How does a small protein grip a surface crowded with positive charge? This site on a DUF6306 domain-containing protein from an unclassified Sphingomonas is rich in arginines, with alanines and leucines scattered between them. A binder has to cover the nonpolar patches while accommodating those long, charged side chains.

Target sequence: MSARDDLLASLNELLEAERAGARVALDALKDAVSTKAEHLLRDVRADESRWCAMLSHHIARLGGQPSRQTGAFHGKAMAIADPIARLAFLNRGQAWVVRRLEALMPGVADDDALRGDLQAMWDSHRVNIGRTEDFLTTLKQPADQSK

Starting minibinder, 76 residues: MSEEKRERRRRILEQFRRVLAPFEAIFLLYVLSEEEDGEVSKILQKLIDILYEDDSDLRKVADVLEKIFKKEEEEE

The structures here are computed rather than measured, so every effect on binding is a prediction too.

The binder's second helix supplies most of the starting interface, with help from the first and third. Each step is compared with the baseline, the best design so far.

## Step 1: Position 23

What happens with F23H, in the binder's second helix?

Predicted binding is about the same, and the baseline stays. Phenylalanine rests against the target's A46, S49 and R50, and histidine keeps the latter two. Binder Y30 also loses a hydrogen bond to target T70. A smaller, more polar ring seems tolerable here.

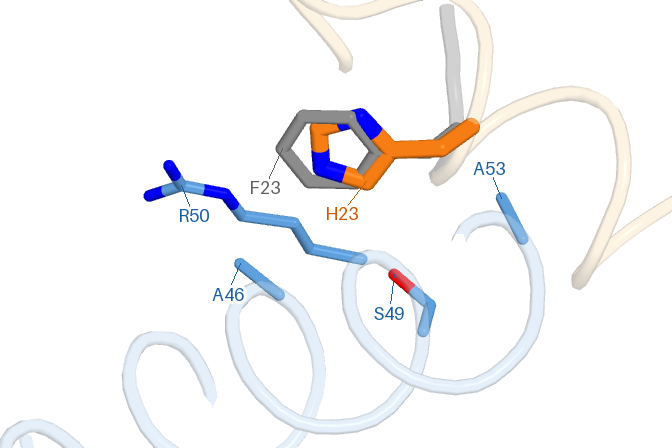
F23H near target A46, S49, R50 and A53, with the old side chain gray, the new one orange and target residues blue. Each close-up shows one of several predicted models, with close polar atoms joined by dashes; only those that persist from model to model count as bonds in the text.

## Step 2: Position 34

How does E34Y, farther along that helix, fare?

It is predicted to diminish binding and is dropped. The glutamate only grazes target R23 and R68, and the variant has no reliable bound arrangement. Losing a negative charge near these arginines may matter, as may the added bulk.

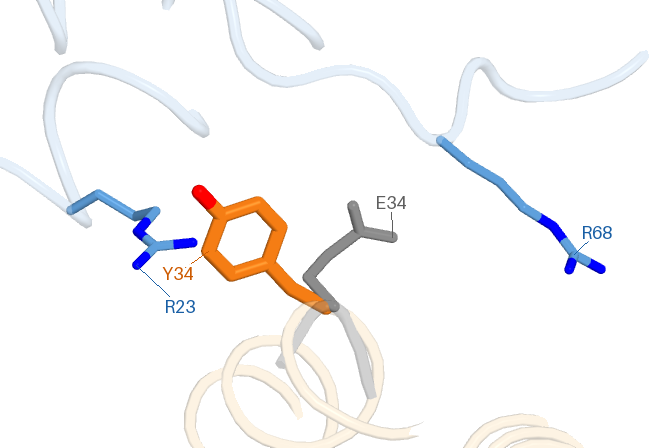
E34Y laid onto the earlier pose, beside target R23 and R68.

## Step 3: Position 8

What does R8K do in the first helix?

The predicted effect is positive, and K8 joins the baseline. Neither side chain holds a steady contact with the target. Elsewhere, binder Y30 gains a hydrogen bond to the backbone of target T70, though the contacts do not explain how this conservative swap would cause that.

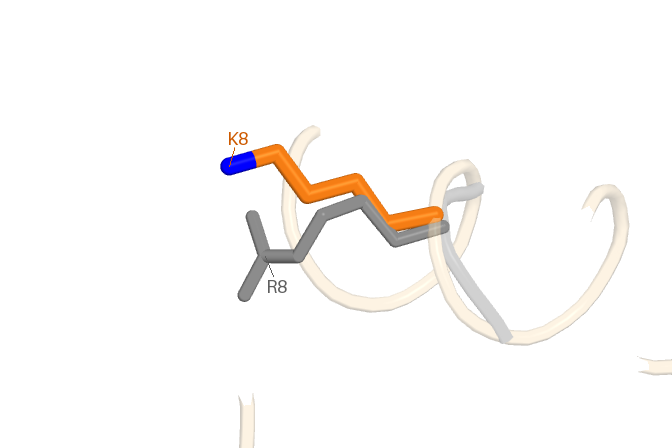
R8K, with no target residue close enough to draw.

## Step 4: Positions 23, 30 and 35

What comes of combining F23W, Y30I and E35R in the second helix?

This is a far poorer predicted binder, and the swaps are discarded. In the baseline, F23 lies against target S49 and R50, Y30 hydrogen-bonds to target R68 and T70, and E35 forms a salt bridge with target R23. The variant cannot be placed with confidence. Isoleucine lacks tyrosine's hydroxyl, and R35 could repel the target's arginine, but no single swap can be blamed.

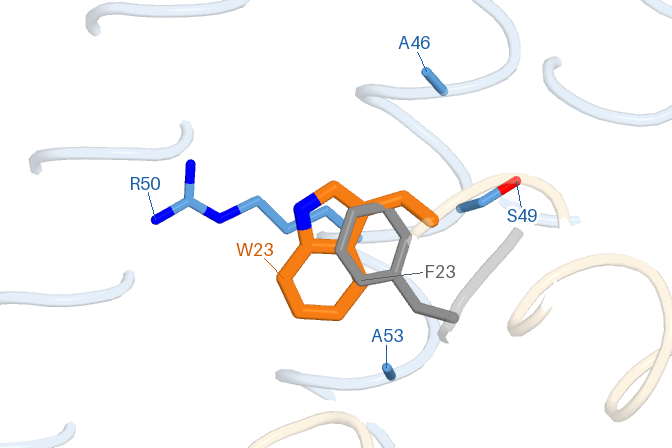
F23W with target A46, S49, R50 and A53.

## Step 5: Position 24

Does E24Q, also in the second helix, make a difference?

It is predicted to diminish binding sharply, so E24 stays. In the baseline, this glutamate pairs with target R45 and touches A46, whereas the variant finds no dependable fit. Glutamine is similar in size but neutral, which suggests that the charge matters.

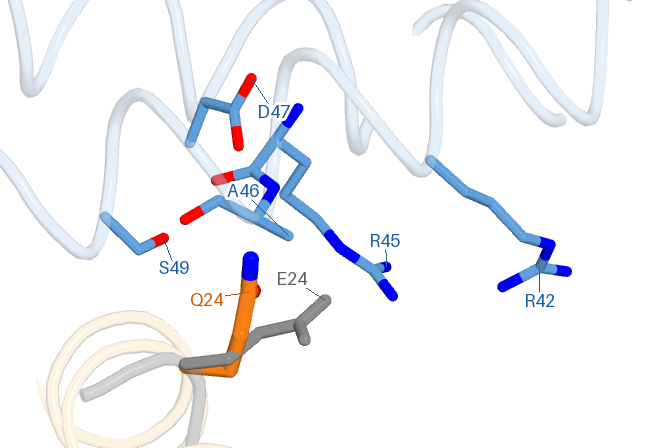
E24Q laid onto the earlier pose, with target R42, R45, A46, D47 and S49.

## Step 6: Position 24 again

And what about E24F?

The predicted effect is strongly negative, and the baseline holds. How this variant would sit is uncertain. A phenyl ring could in principle cover target A46, but it cannot replace the salt bridge to R45, again pointing to charge.

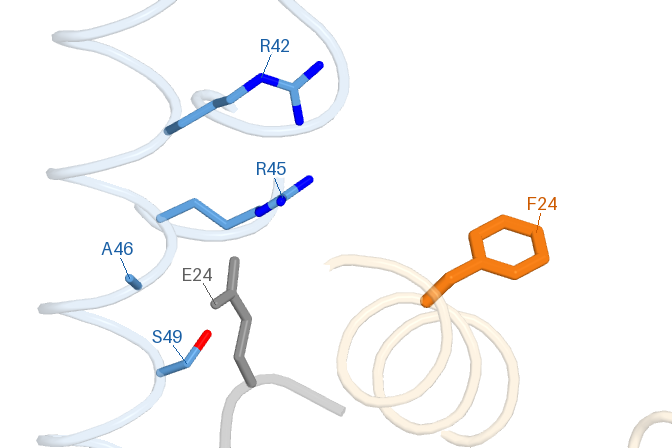
E24F laid onto the earlier pose, with target R42, R45, A46 and S49.

## Step 7: Positions 19, 23 and 45

How do V19I in a loop, F23M in the second helix and Q45N in the third fare together?

They make a much poorer predicted binder and are not kept. Binder V19 hardly reaches target R45, F23 meets S49 and R50, and Q45 lies along target R68, with a backbone hydrogen bond to it. No trustworthy complex emerges for the variant. Removing the ring or shortening the amide side chain could be costly, but the effects cannot be separated.

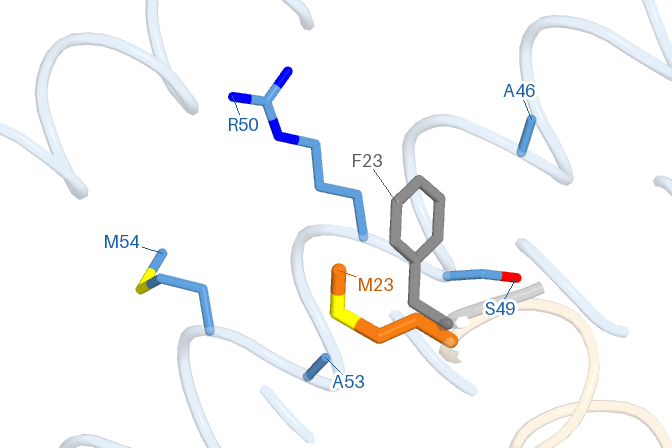
F23M laid onto the earlier pose, with target A46, S49, R50, A53 and M54.

## Step 8: Position 27

What follows from F27N, midway along the second helix?

Predicted binding diminishes greatly, so F27 remains. Its ring nestles among target A22, R23, R45 and S49, while the variant has no clear placement. Arginines have hydrocarbon stems that a ring can lie against, and small, polar asparagine probably leaves that space poorly filled.

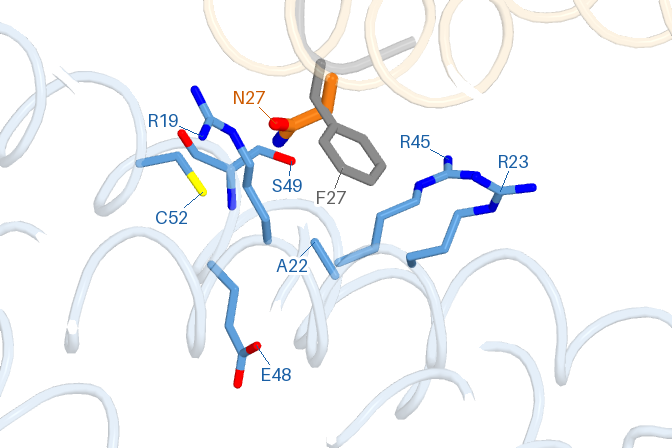
F27N laid onto the earlier pose, with target residues including A22, R23, R45 and S49.

## Step 9: Position 23 again

How does the second helix take F23Y?

The swap is predicted to boost binding, and Y23 enters the baseline. Tyrosine touches target S49 and R50, just as phenylalanine does, so the contacts do not explain the gain. Its hydroxyl may suit these polar neighbors while the ring preserves the fit.

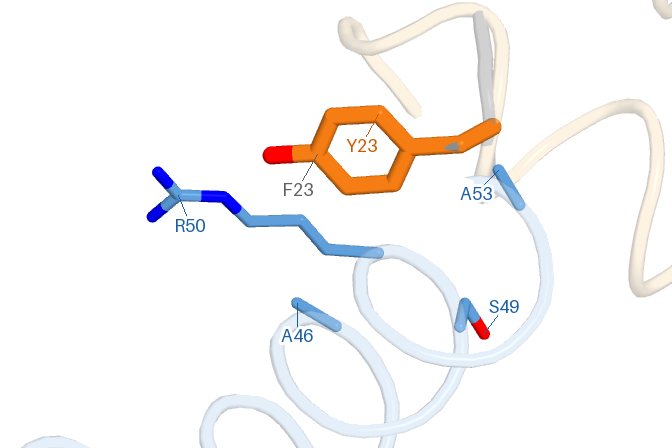
F23Y with target A46, S49, R50 and A53.

## Step 10: Back to position 24

What is the effect of E24V?

The predicted effect is heavily negative, and the swap is dropped. Glutamate's contacts with target R45 and A46 give way to an unresolved arrangement. Glutamine, phenylalanine and valine differ widely in shape, so their shared lack of charge is the simplest explanation.

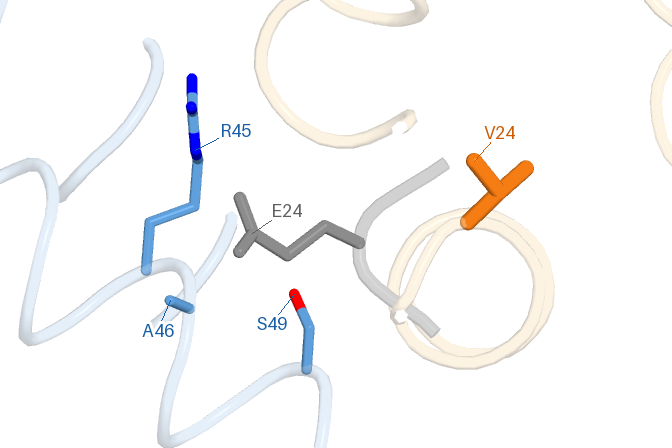
E24V laid onto the earlier pose, with target R45, A46 and S49.

## Step 11: Positions 23, 30 and 45

What if Y23H, Y30W and Q45E arrive together, across the second and third helices?

The result is a far poorer predicted binder, and the baseline stands. Before the swaps, Y23 meets target S49 and R50, Y30 touches target R19 and hydrogen-bonds to R68 and T70, and Q45 leans on R68. Afterward, no convincing complex is found. Histidine is tolerated alone in step 1, which casts suspicion on the other swaps, although that baseline differs.

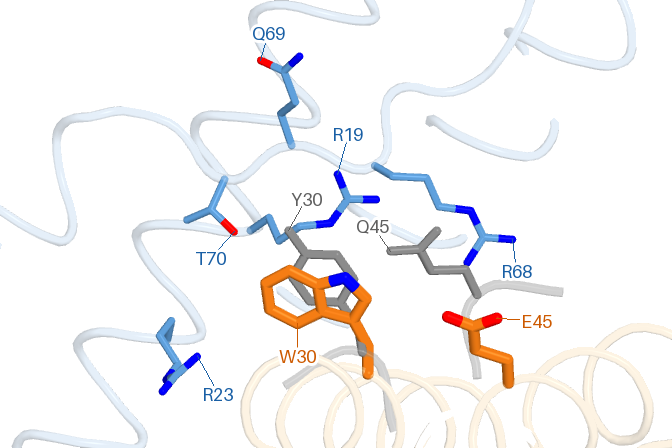
Y30W and Q45E with target R19, R23, R68, Q69 and T70.

## Step 12: Position 49

Where does D49Y, in the third helix, lead?

Its predicted effect is negative, so D49 stays. The aspartate forms a salt bridge with target R68, whereas tyrosine makes no lasting contact. Binder Q45 also loses its packing against R68, and binder Y52 against target A53. The charge pair may help hold this helix to the target.

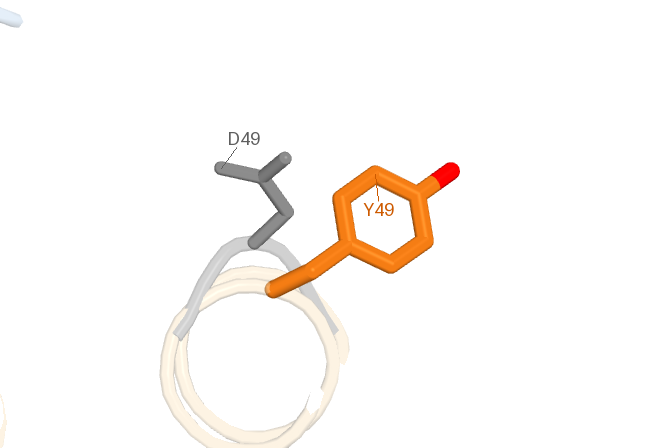
D49Y with the old binder laid onto the new pose and no target residue near enough to draw.

## Step 13: Positions 18, 23 and 27

What do R18Y in the first helix and Y23Q and F27Y in the second do jointly?

They are predicted to diminish binding severely, and none is retained. Baseline R18 sits near the like charge of target R42, while Y23 and F27 cover the patch around target S49. The variant's position is too uncertain to assign contacts. Losing one ring or adding a hydroxyl to the other might outweigh any relief from repulsion.

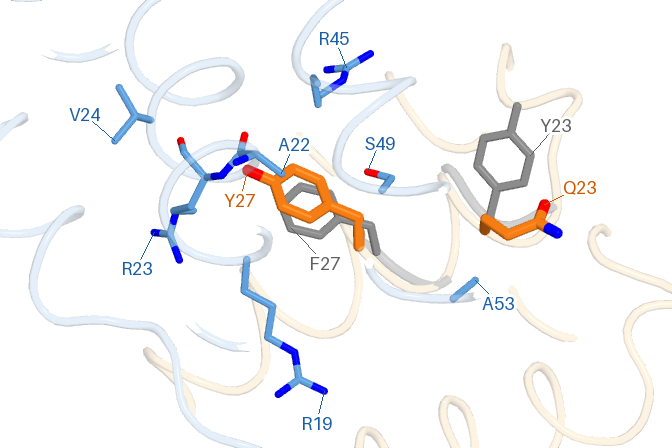
F27Y and Y23Q laid onto the earlier pose, with target residues including A22, R23, R45 and S49.

## Step 14: Position 45

How does Q45D play out in the third helix?

It gives a much poorer predicted binder, and Q45 is kept. Glutamine rests against target R68, and aspartate forms a salt bridge with it, but binder Y52 loses contact with target A53. The shorter side chain may shift the helix unfavorably. A new salt bridge does not guarantee a better interface.

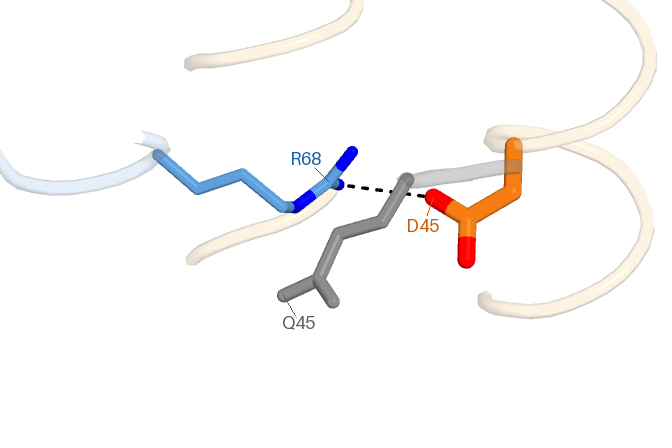
Q45D beside target R68.

## Step 15: Positions 15, 47 and 67

What results from Q15E, L47W and K67E, in the first, third and fourth helices?

Together they are predicted to boost binding greatly, and all three join the baseline. Where Q15 hydrogen-bonds to target R45, E15 forms salt bridges with R42 and R45 and lies against L26 and L29. Binder positions 47 and 67 have no stable target contact before or after. Binder R18 now rests on target R42, while E24 loses its bridge to R45 and Q45 its packing against R68.

E15 is the likeliest contributor, perhaps taking over E24's charge pairing, but no variant isolates it. K67E also makes the binder more negative overall, which could suit this site.

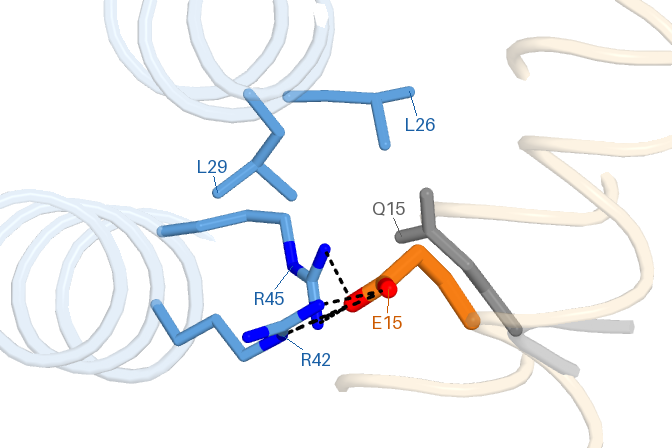
Q15E with target L26, L29, R42 and R45.

## Step 16: Position 22

Does P22S, near the start of the second helix, change anything?

The predicted effect is strongly negative, and P22 stays. Neither residue steadily touches the target, so contacts offer no explanation. Proline's rigidity may help set the helix in position.

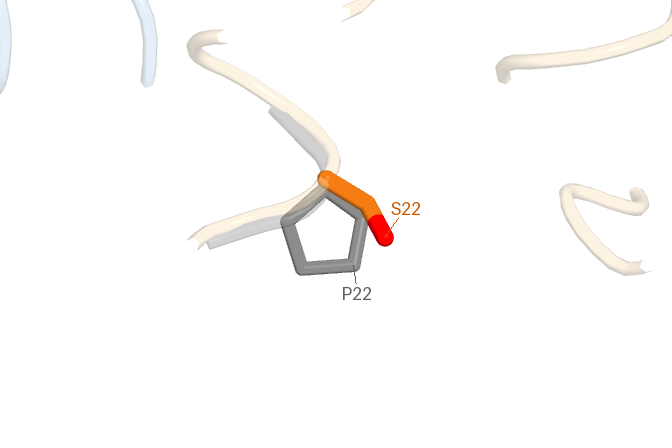
P22S, with no target residue within drawing range.

## What this target wants

The best design comes from step 15. It carries R8K, Q15E, F23Y, L47W and K67E, and is a far better predicted binder than the start, with a confidently modeled interface.

Final sequence: MSEEKREKRRRILEEFRRVLAPYEAIFLLYVLSEEEDGEVSKILQKWIDILYEDDSDLRKVADVLEEIFKKEEEEE

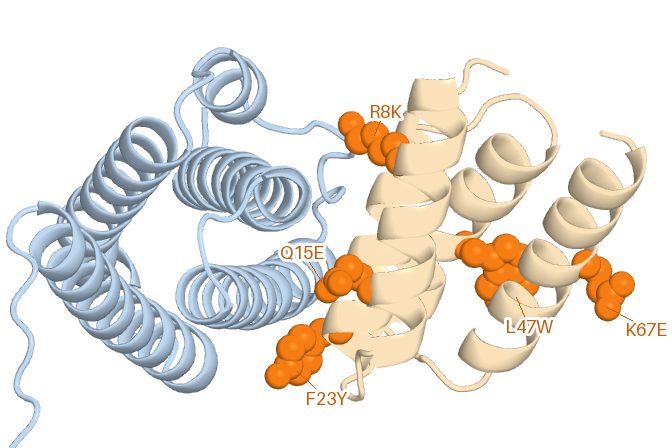
The final complex, with the target pale blue, the binder pale orange and side chains that differ from the start as orange spheres.

The predictions favor an aromatic face on the binder's second helix: tyrosine at 23 against target S49 and R50, and phenylalanine at 27 among A22, R23, R45 and S49. Binder Y30 hydrogen-bonds to the target's loop, L28 and V31 cover target L26, and Y52 meets target A53 and S56, though none of these is tested alone.

Around that face, they favor acidic side chains near the target's arginines: E15 for R42 and R45, E35 for R23 and D49 for R68, along with glutamates at 24 and 34. Placement matters, since glutamine is preferred to aspartate at binder position 45. They argue against neutral replacements for E24, tyrosine at 34 or 49, a small polar residue at 27, and trading the proline at 22 for serine.